# Shaping a nanobody against a DUF2853 protein

The surface covered by this nanobody was mostly helical, with loop residues along its edges, and it mixed small nonpolar patches with charged side chains, many of them acidic. It belonged to a DUF2853 domain-containing protein from a Verrucomicrobiales bacterium.

Target sequence: MSRLDDLMEQYISDLTEMGEPVDKKFLFAVVKACGPAIYRKDSSLVASSDPEELGRVKNNFLIGKLGLKDTEKVDAGLAEVAQKYSKPNKHRVVFYYLLARKFKKRAALMR

Starting nanobody (VHH): DVQLVESGGGLVQPGGSLRLSCAASESTLSKQIMAWYRQGPGEQRELVAVILPDGVTTYADSVKGRFTISRDNAKNMVYLLMSNLRPEDTAVYYCNRLGGDPWGQGTQVTVSS

The two are predicted to dock like this:
Amino acid sequence: MSRLDDLMEQYISDLTEMGEPVDKKFLFAVVKACGPAIYRKDSSLVASSDPEELGRVKNNFLIGKLGLKDTEKVDAGLAEVAQKYSKPNKHRVVFYYLLARKFKKRAALMR
Amino acid sequence: DVQLVESGGGLVQPGGSLRLSCAASESTLSKQIMAWYRQGPGEQRELVAVILPDGVTTYADSVKGRFTISRDNAKNMVYLLMSNLRPEDTAVYYCNRLGGDPWGQGTQVTVSS
């Protein structure tokens, strides 16, 4: 099993635990968007208890990558996903997957 | 234009406390991720505290355990309670929506050594 296969199993496990649909094509698109950062301990996880991390998720991913407008709907959705995915070790891939699905931006990440 | 007004700053001794206030006249703060930032002399503006619409709070390591962000939705207010202040906390403090623009005038906090 490749290291990516092991990570994919962890991502799918987290999604399944939350009762979320598993769209493997889209999940892989999110993996590609995150790049090699998924293999490093300091960059593969999201610390939603860190205000700078929340700022980067909102501004760089939601606004910058997904092209969302800075509205209260973006703020509410970010808070909702952060609450739903409450594990202390939040995989960045899973967090971004949930956000992109929440805002119906699957196509923005598919190539 | 700017619809957020910061207040409550002042001169305080090390170890002292201040409560900053953020008022909005036309926007509803309860549905937004609100934040306090600060900018010290010659420094870039830095994020110090965030409060989410559901009330969850987060803090920069430099202020954790000393600062408390809170919200009063009935008054449409956001607050920053600063305790055990240090000279390095000297800055102009701003409130805004997380990642928001434009900025208010801020409120000066000076901690004299």
């Amino acid at each position: 099993m490749s290291r990516l296969d092991d990570l994919m199993e962890q991502y799918i496990s987290d999604l399944t635990e939350m009762g979320e649909p598993v769209d493997k094509k889209f999940l892989f698109a999110v993996v590609k968007a995150c790049g090699p950062a998924i293999y490093r301990k300091d960059s593969s996880l999201v610390a939603s208890s860190d205000p700078e991390e929340l700022g980067r998720v909102k501004n760089n991913f939601l606004i910058g990558k997904l092209g969302l407008k800075d509205t209260e709907k973006v703020d509410a959705g970010l808070a909702e996903v952060a609450q739903k995915y409450s594990k202390p070790n939040k995989h960045r891939v899973v967090f971004y997957y949930l956000l992109a699905r929440k805002f119906k931006k699957r196509a923005a990440l598919m190539r | 234009d700017v619809q957020l007004v910061e207040s409550g700053g002042g001169l305080v001794q090390p170890g002292g406390s201040l409560r900053l206030s953020c008022a909005a006249s036309e926007s509803t703060l309860s549905k937004q991720i609100m934040a306090w930032y600060r900018q010290g002399p010659g420094e870039q503006r830095e994020l110090v505290a965030v409060i989410l619409p559901d009330g969850v709070t987060t803090y920069a390591d430099s202020v954790k355990g000393r600062f408390t962000i809170s919200r009063d939705n009935a008054k449409n207010m956001v607050y920053l309670l600063m305790s055990n202040l240090r000279p390095e906390d000297t800055a102009v403090y701003y409130c805004n929506r997380l990642g928001g623009d434009p900025w208010g005038q801020g409120t000066q906090v000076t901690v004299s050594s």

Every structure and every verdict on binding came from computation rather than measurement. Numbering runs sequentially along each chain, without an antibody scheme.

At the start, K31 of the binder's CDR1 lay against target E72, while I33 rested on target D75 and L78 and made a backbone hydrogen bond to D75. In CDR2, V50 met target P51, L52 met target A79, and T58 spanned target S49 and P51. Framework L47 covered target P51 and E52. In CDR3, R97 formed a salt bridge with target D70, and L98 sat against target L54, G55 and K58, with a backbone hydrogen bond to K58.

Each mutant was made from and compared with the template, meaning the best design up to that point. Substitutions always refer to the binder.

## Mutant 1

I33P/L52Y/Y59D made predicted binding much weaker. I33 had bonded to target D75 through its backbone, L52 had covered target A79, and Y59 had only grazed the surface. The mutant could not be placed reliably, leaving its contacts unknown. Proline lacks an amide hydrogen and restricts the backbone, so it may have disrupted the bond to D75.

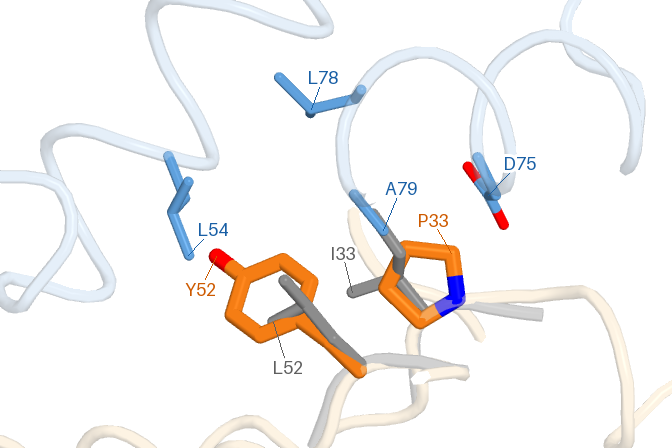
L52Y and I33P overlaid on the template's pose near target L54, D75, L78 and A79, with old side chains gray, new ones orange and target residues blue. Dashes in these pictures mark polar contacts in a single prediction; only those that persist from model to model count as bonds in the text.

## Mutant 2

I33K/L98R underperformed badly in silico, and no dependable binding mode emerged. Positive charges might seem suited to an acidic surface, but the original side chains had lain against target L78 and L54. Replacing them plausibly sacrificed nonpolar packing, and R98 may also have been repelled by target K58.

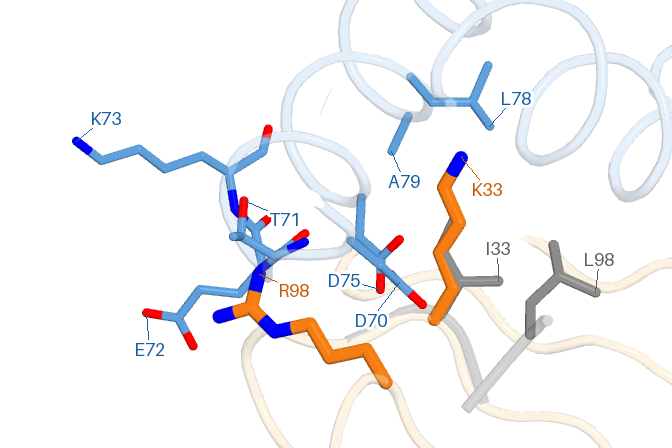
L98R and I33K overlaid on the template's pose near target D70, E72, D75 and L78.

## Mutant 3

I33F/V50L/P53S was predicted to be very harmful. The model settled on no clear complex. Larger side chains may have crowded the places where I33 had met target D75 and L78 and V50 had met target P51, while losing a proline could have loosened CDR2.

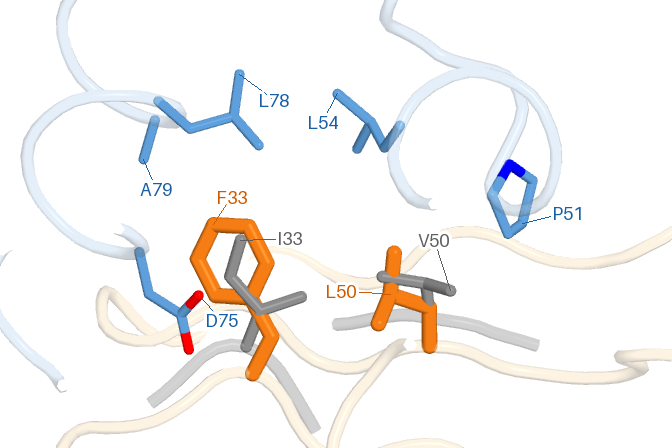
I33F and V50L with target P51, L54, D75, L78 and A79.

## Mutant 4

With T58H/L98N/G99A, predicted binding fell sharply, and the nanobody's position became uncertain. Asparagine is close to leucine in size but polar, so it was probably a poor partner for target L54 and G55. The added bulk at binder positions 58 and 99 could also have contributed.

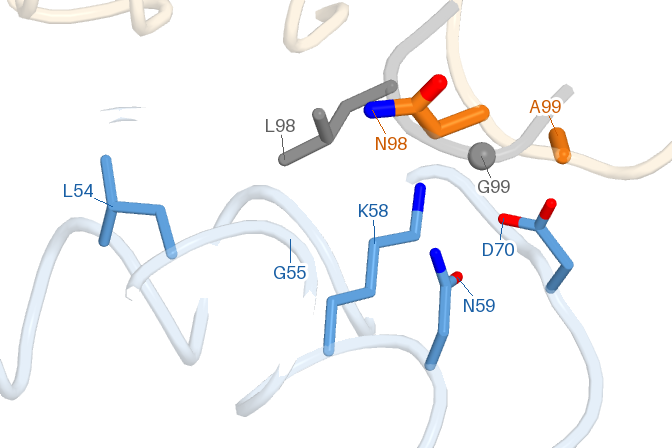
L98N and G99A superimposed on the template's pose beside target L54, G55, K58 and N59.

## Mutant 5

I33V/D54S/R97V fell far short of the template in silico and gave no trustworthy arrangement. Valine could not replace the salt bridge from R97 to target D70, and at position 33 it offered less reach toward target L78. Binder D54 had only brushed the target, making it a less obvious cause.

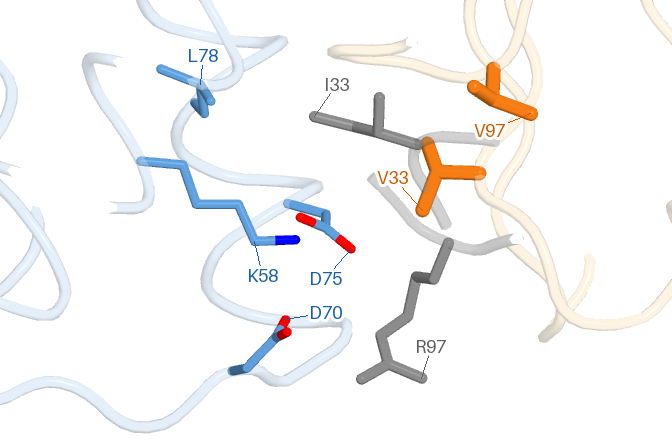
I33V and R97V with target K58, D70, D75 and L78.

## Mutant 6

Predicted binding was far weaker for Y59W/L98Y/G100P, whose placement was unresolved. Of the replaced residues, only L98 had made substantial contact. A tyrosine ring may have been too large for its site against target L54, G55 and K58, or proline may have distorted CDR3.

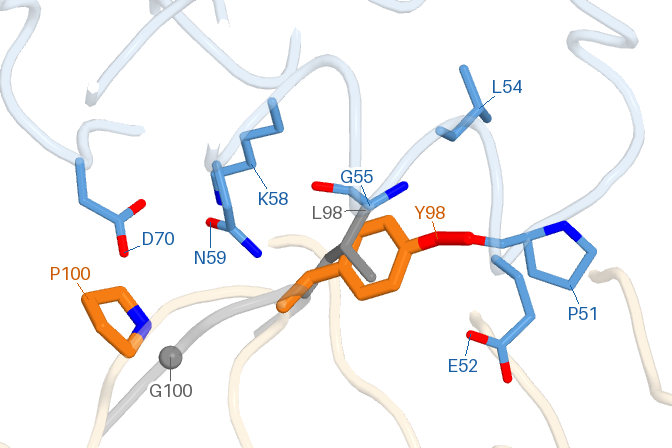
L98Y and G100P with target L54, G55, K58, N59 and D70.

## Mutant 7

L29I/Q32S outperformed the starting design in silico and became the template. L29 had made no consistent contact, whereas I29 grazed target E72. S32 kept glutamine's light touch on target D75 and also brushed E72. Elsewhere, binder P53 settled against target A79, and L98 lost its packing against target K58. Such faint new contacts at the substituted positions hardly explained the gain, although a smaller residue at 32 may have let the loops seat more comfortably.

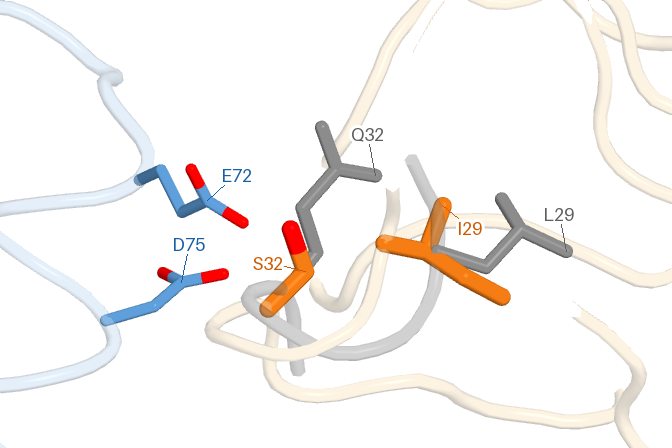
Q32S and L29I with target E72 and D75.

## Mutant 8

I33T/G99A greatly weakened predicted binding. The nanobody adopted a different pose, in which T33 hydrogen-bonded to target D75 but lacked isoleucine's contact with target L78. G99 had skimmed target N59 and D70, whereas A99 skimmed target P51, L54, G55 and K58. Either the lost nonpolar contact or a less flexible CDR3 could have prompted the move.

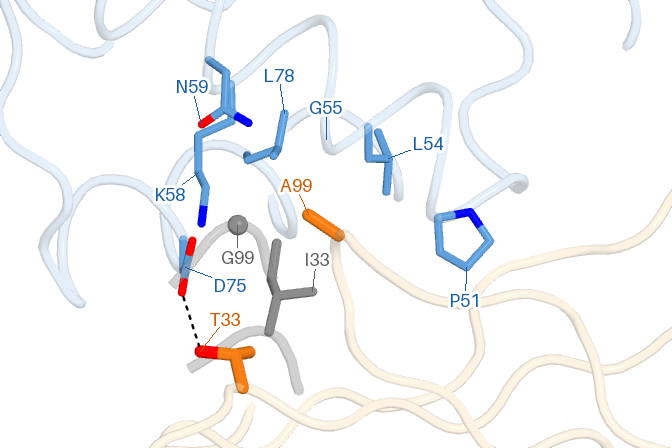
I33T and G99A with target P51, L54, G55, K58, D75 and L78.

## Mutant 9

I29K/S32Y/Y59F was predicted to be helpful, and all three substitutions entered the template. Y32 lay against target E72, which serine had only brushed. K29 gave up isoleucine's faint contact with E72, and F59 grazed target S49 and P51 just as tyrosine had. The broad ring at 32 offered a plausible explanation, but its effect was not isolated.

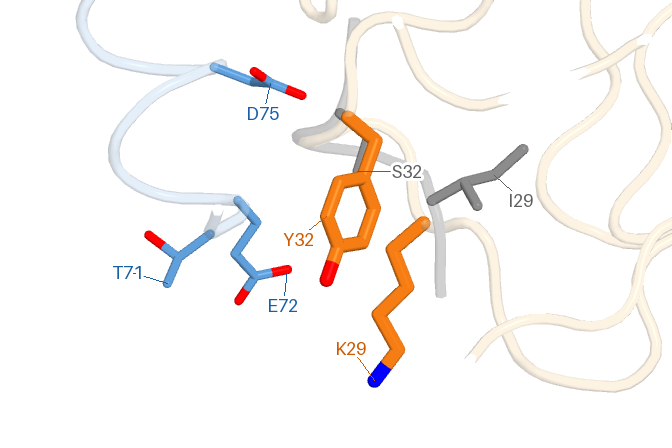
S32Y and I29K with target T71, E72 and D75.

## Mutant 10

I33V/T58V/G99N underperformed the template in silico. Where T58 had rested on target S49, V58 also reached target D50, P51 and L54, and N99 added a hydrogen bond to the backbone of target G55. V33 kept the backbone bond to target D75 but lost target L78. That loss may have outweighed the additions: extra contacts did not guarantee a better prediction.

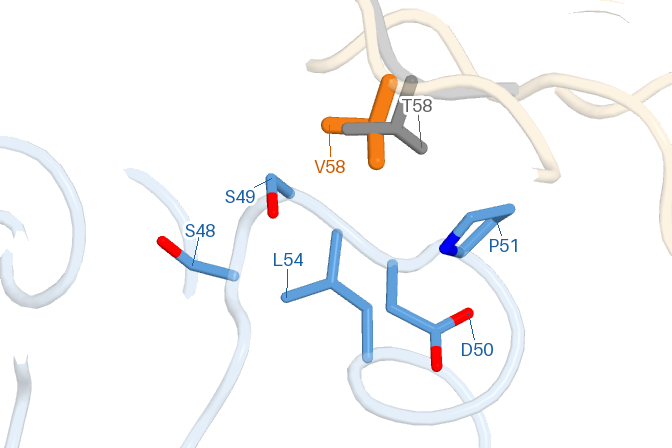
T58V with target S48, S49, D50, P51 and L54.

## Mutant 11

For T58H/F59Q/L98I, predicted binding dropped steeply, with no reliable complex to inspect. Isoleucine is as nonpolar as leucine but branches nearer the backbone, which may have spoiled the fit against target L54, G55 and K58. T58H, beside target S49 and also present in mutant 4, remained another suspect.

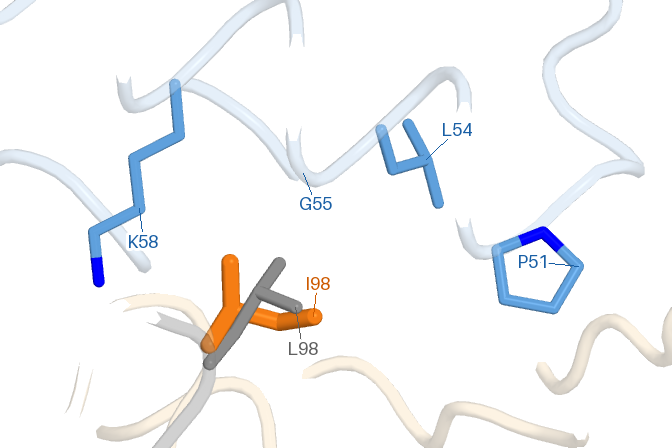
L98I with target P51, L54, G55 and K58.

## Mutant 12

Y32L/L98G was predicted to do severe harm, and the binding mode was left undefined. The substitutions removed both the ring lying on target E72 and the entire side chain covering target L54 and G55. Glycine probably also made CDR3 more mobile.

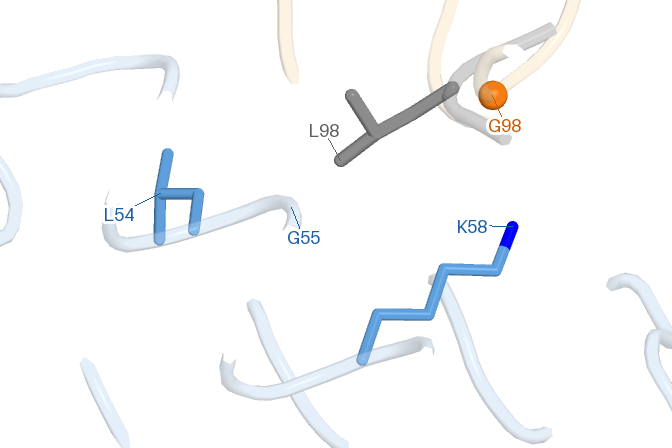
L98G overlaid on the template's pose near target L54, G55 and K58.

## Mutant 13

Y32S/I33V/L98F performed much worse in silico and could not be positioned with confidence. Both CDR1 substitutions trimmed side chains that had touched the target, at E72 and at D75 and L78 respectively. Phenylalanine kept position 98 nonpolar, but its flat ring may have fitted poorly where leucine had sat.

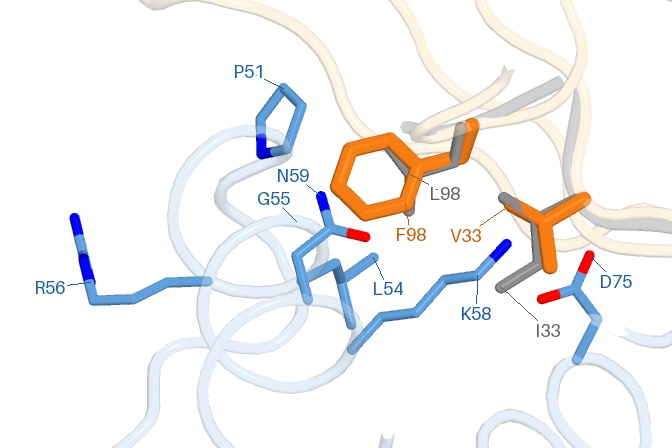
L98F and I33V superimposed on the template's pose beside target L54, G55, K58 and D75.

## Mutant 14

K29I/Y32S/G100S strengthened predicted binding and was carried forward, with F59 retained. G100 had made no lasting contact, but S100 hydrogen-bonded to target K58 and D70. A hydroxyl can both accept and donate hydrogen bonds, which suits a site between opposite charges.

I29 and S32 returned to light contacts, giving up tyrosine's packing against target E72. Meanwhile, binder S30 gained a backbone hydrogen bond to E72, K31 bonded backbone to backbone with target A76, and I33 reached target A79, although T58 left target S49. This design differed from mutant 7 only by Y59F/G100S, so the new serine bonds were a likely, though unproven, source of the gain.

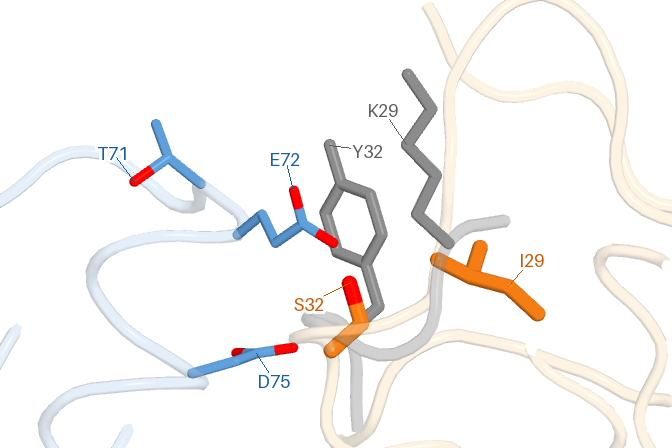
Y32S and K29I with target T71, E72 and D75.

## Mutant 15

P53S/L98D left predicted binding far weaker and yielded no credible pose. P53 had rested on target A79, and L98 on target L54 and G55. Both nonpolar side chains became polar, and the cost of burying aspartate probably exceeded any attraction to target K58.

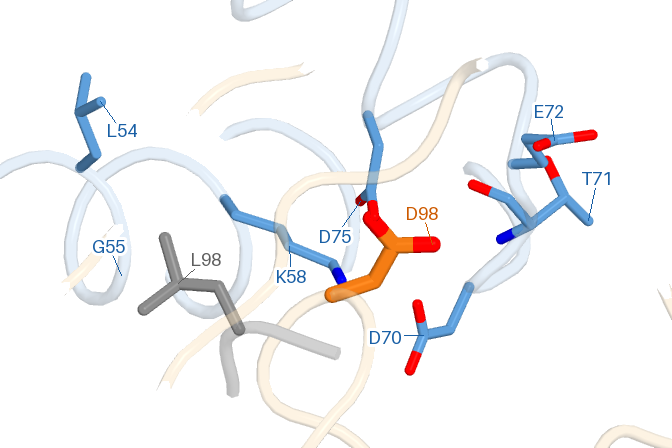
L98D overlaid on the template's pose near target L54, G55, K58 and D70.

## Mutant 16

T28Y/S30L/S32T underperformed by a wide margin in silico. Light touches became firmer, with Y28 against target E72 and T32 against target E72 and D75, and binder R97 gained contacts too. However, positions 30 and 31 lost their backbone hydrogen bonds to E72, L98 lost its bond to target K58, and L47 left target E52. A bulkier CDR1 seemed to have traded well-placed bonds for less useful packing.

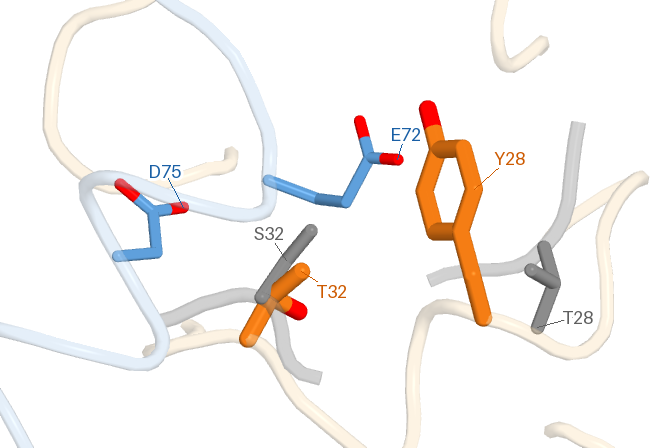
S32T and T28Y with target E72 and D75.

## Mutant 17

T28H/V50H/P53W was predicted to be strongly harmful. W53 spread beyond proline's contact with target A79 to target L54, L78, A82 and Q83. H50 added target E52 to its contact with P51, and H28 made a backbone hydrogen bond to target E72. Yet the pose shifted, and although binder S32 gained a bond to target D75, S30 and K31 lost theirs to E72. The larger side chains may have levered CDR1 out of position.

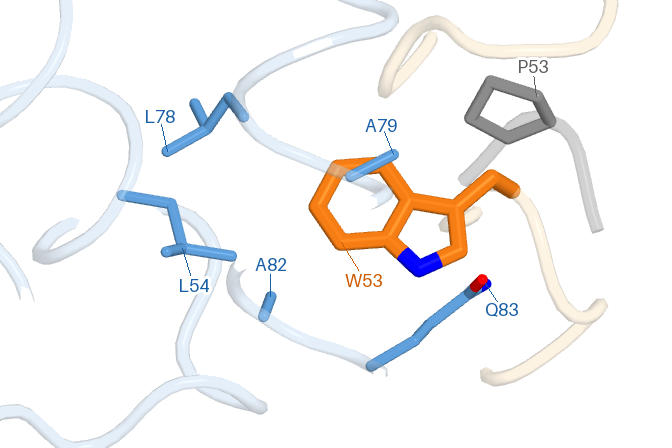
P53W with target L54, L78, A79, A82 and Q83.

## Mutant 18

Much weaker predicted binding followed L52S/R97L, and the complex was too uncertain to interpret. Despite lying near the like charge of target K58, R97 had formed salt bridges with target D70 and D75 and bonded to the backbone of target T71. Leucine's side chain could supply none of these bonds, and serine at 52 probably covered target A79 less well.

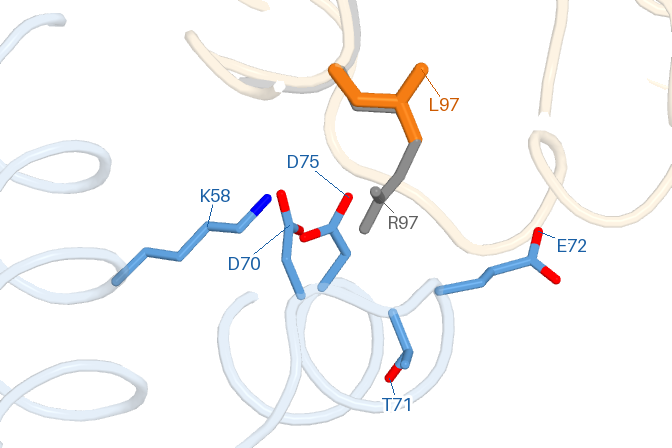
R97L superimposed on the template's pose beside target K58, D70, T71 and D75.

## Mutant 19

S32Y/I33L/D54E lagged far behind the template in silico. Y32 pressed against target E72 and D75, but L33 lost target A79, and E54 touched target Q83 without aspartate's hydrogen bond. Despite some gains elsewhere, the backbone bonds from binder S30 and K31 to target E72 disappeared, as did the one from K31 to target A76. S32Y had been part of an improvement in mutant 9, so either its value depended on context or its companions did the damage.

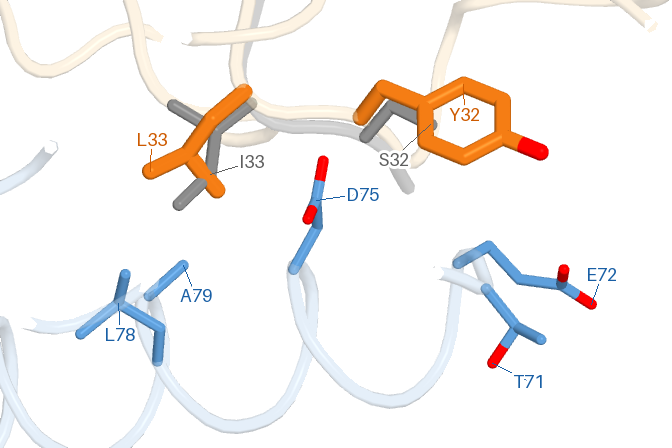
I33L and S32Y with target E72, D75, L78 and A79.

## The resulting design

Mutant 14 was the best overall, with a confidently modelled interface and far stronger predicted binding than the start. Its net substitutions were L29I/Q32S/Y59F/G100S.

Final sequence: DVQLVESGGGLVQPGGSLRLSCAASESTISKSIMAWYRQGPGEQRELVAVILPDGVTTFADSVKGRFTISRDNAKNMVYLLMSNLRPEDTAVYYCNRLGSDPWGQGTQVTVSS

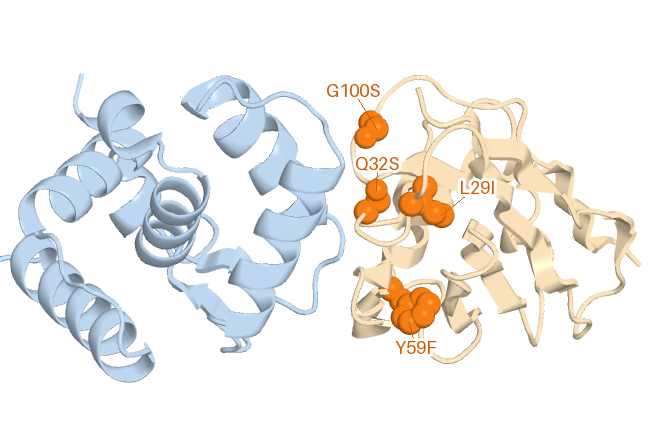
The whole final complex, with the target pale blue, the binder pale orange and side chains that differ from the start as orange spheres.

## What this target wants from a binder

The predictions favored an interface carried by binder I33, R97 and L98. Isoleucine suited the helical patch at target D75, L78 and A79, arginine paired with target D70 and D75, and leucine fitted against target L54 and G55. Every mutant that altered one of these positions underperformed, even with a close chemical relative, although none was altered alone.

Around that core, the favored design kept moderately sized nonpolar side chains, with L47 and V50 on target P51 and with L52 and P53 on target A79. Short polar side chains supplied hydrogen bonds, from D54 to target Q83 and from S100 to target K58 and D70. In CDR1, serines at 30 and 32 accompanied backbone bonds to target E72 and A76.

The predictions argued against polar, charged or aromatic replacements at 33 and 98, against removing the charge at 97, and against added bulk that gained contact at the expense of the CDR1 backbone bonds.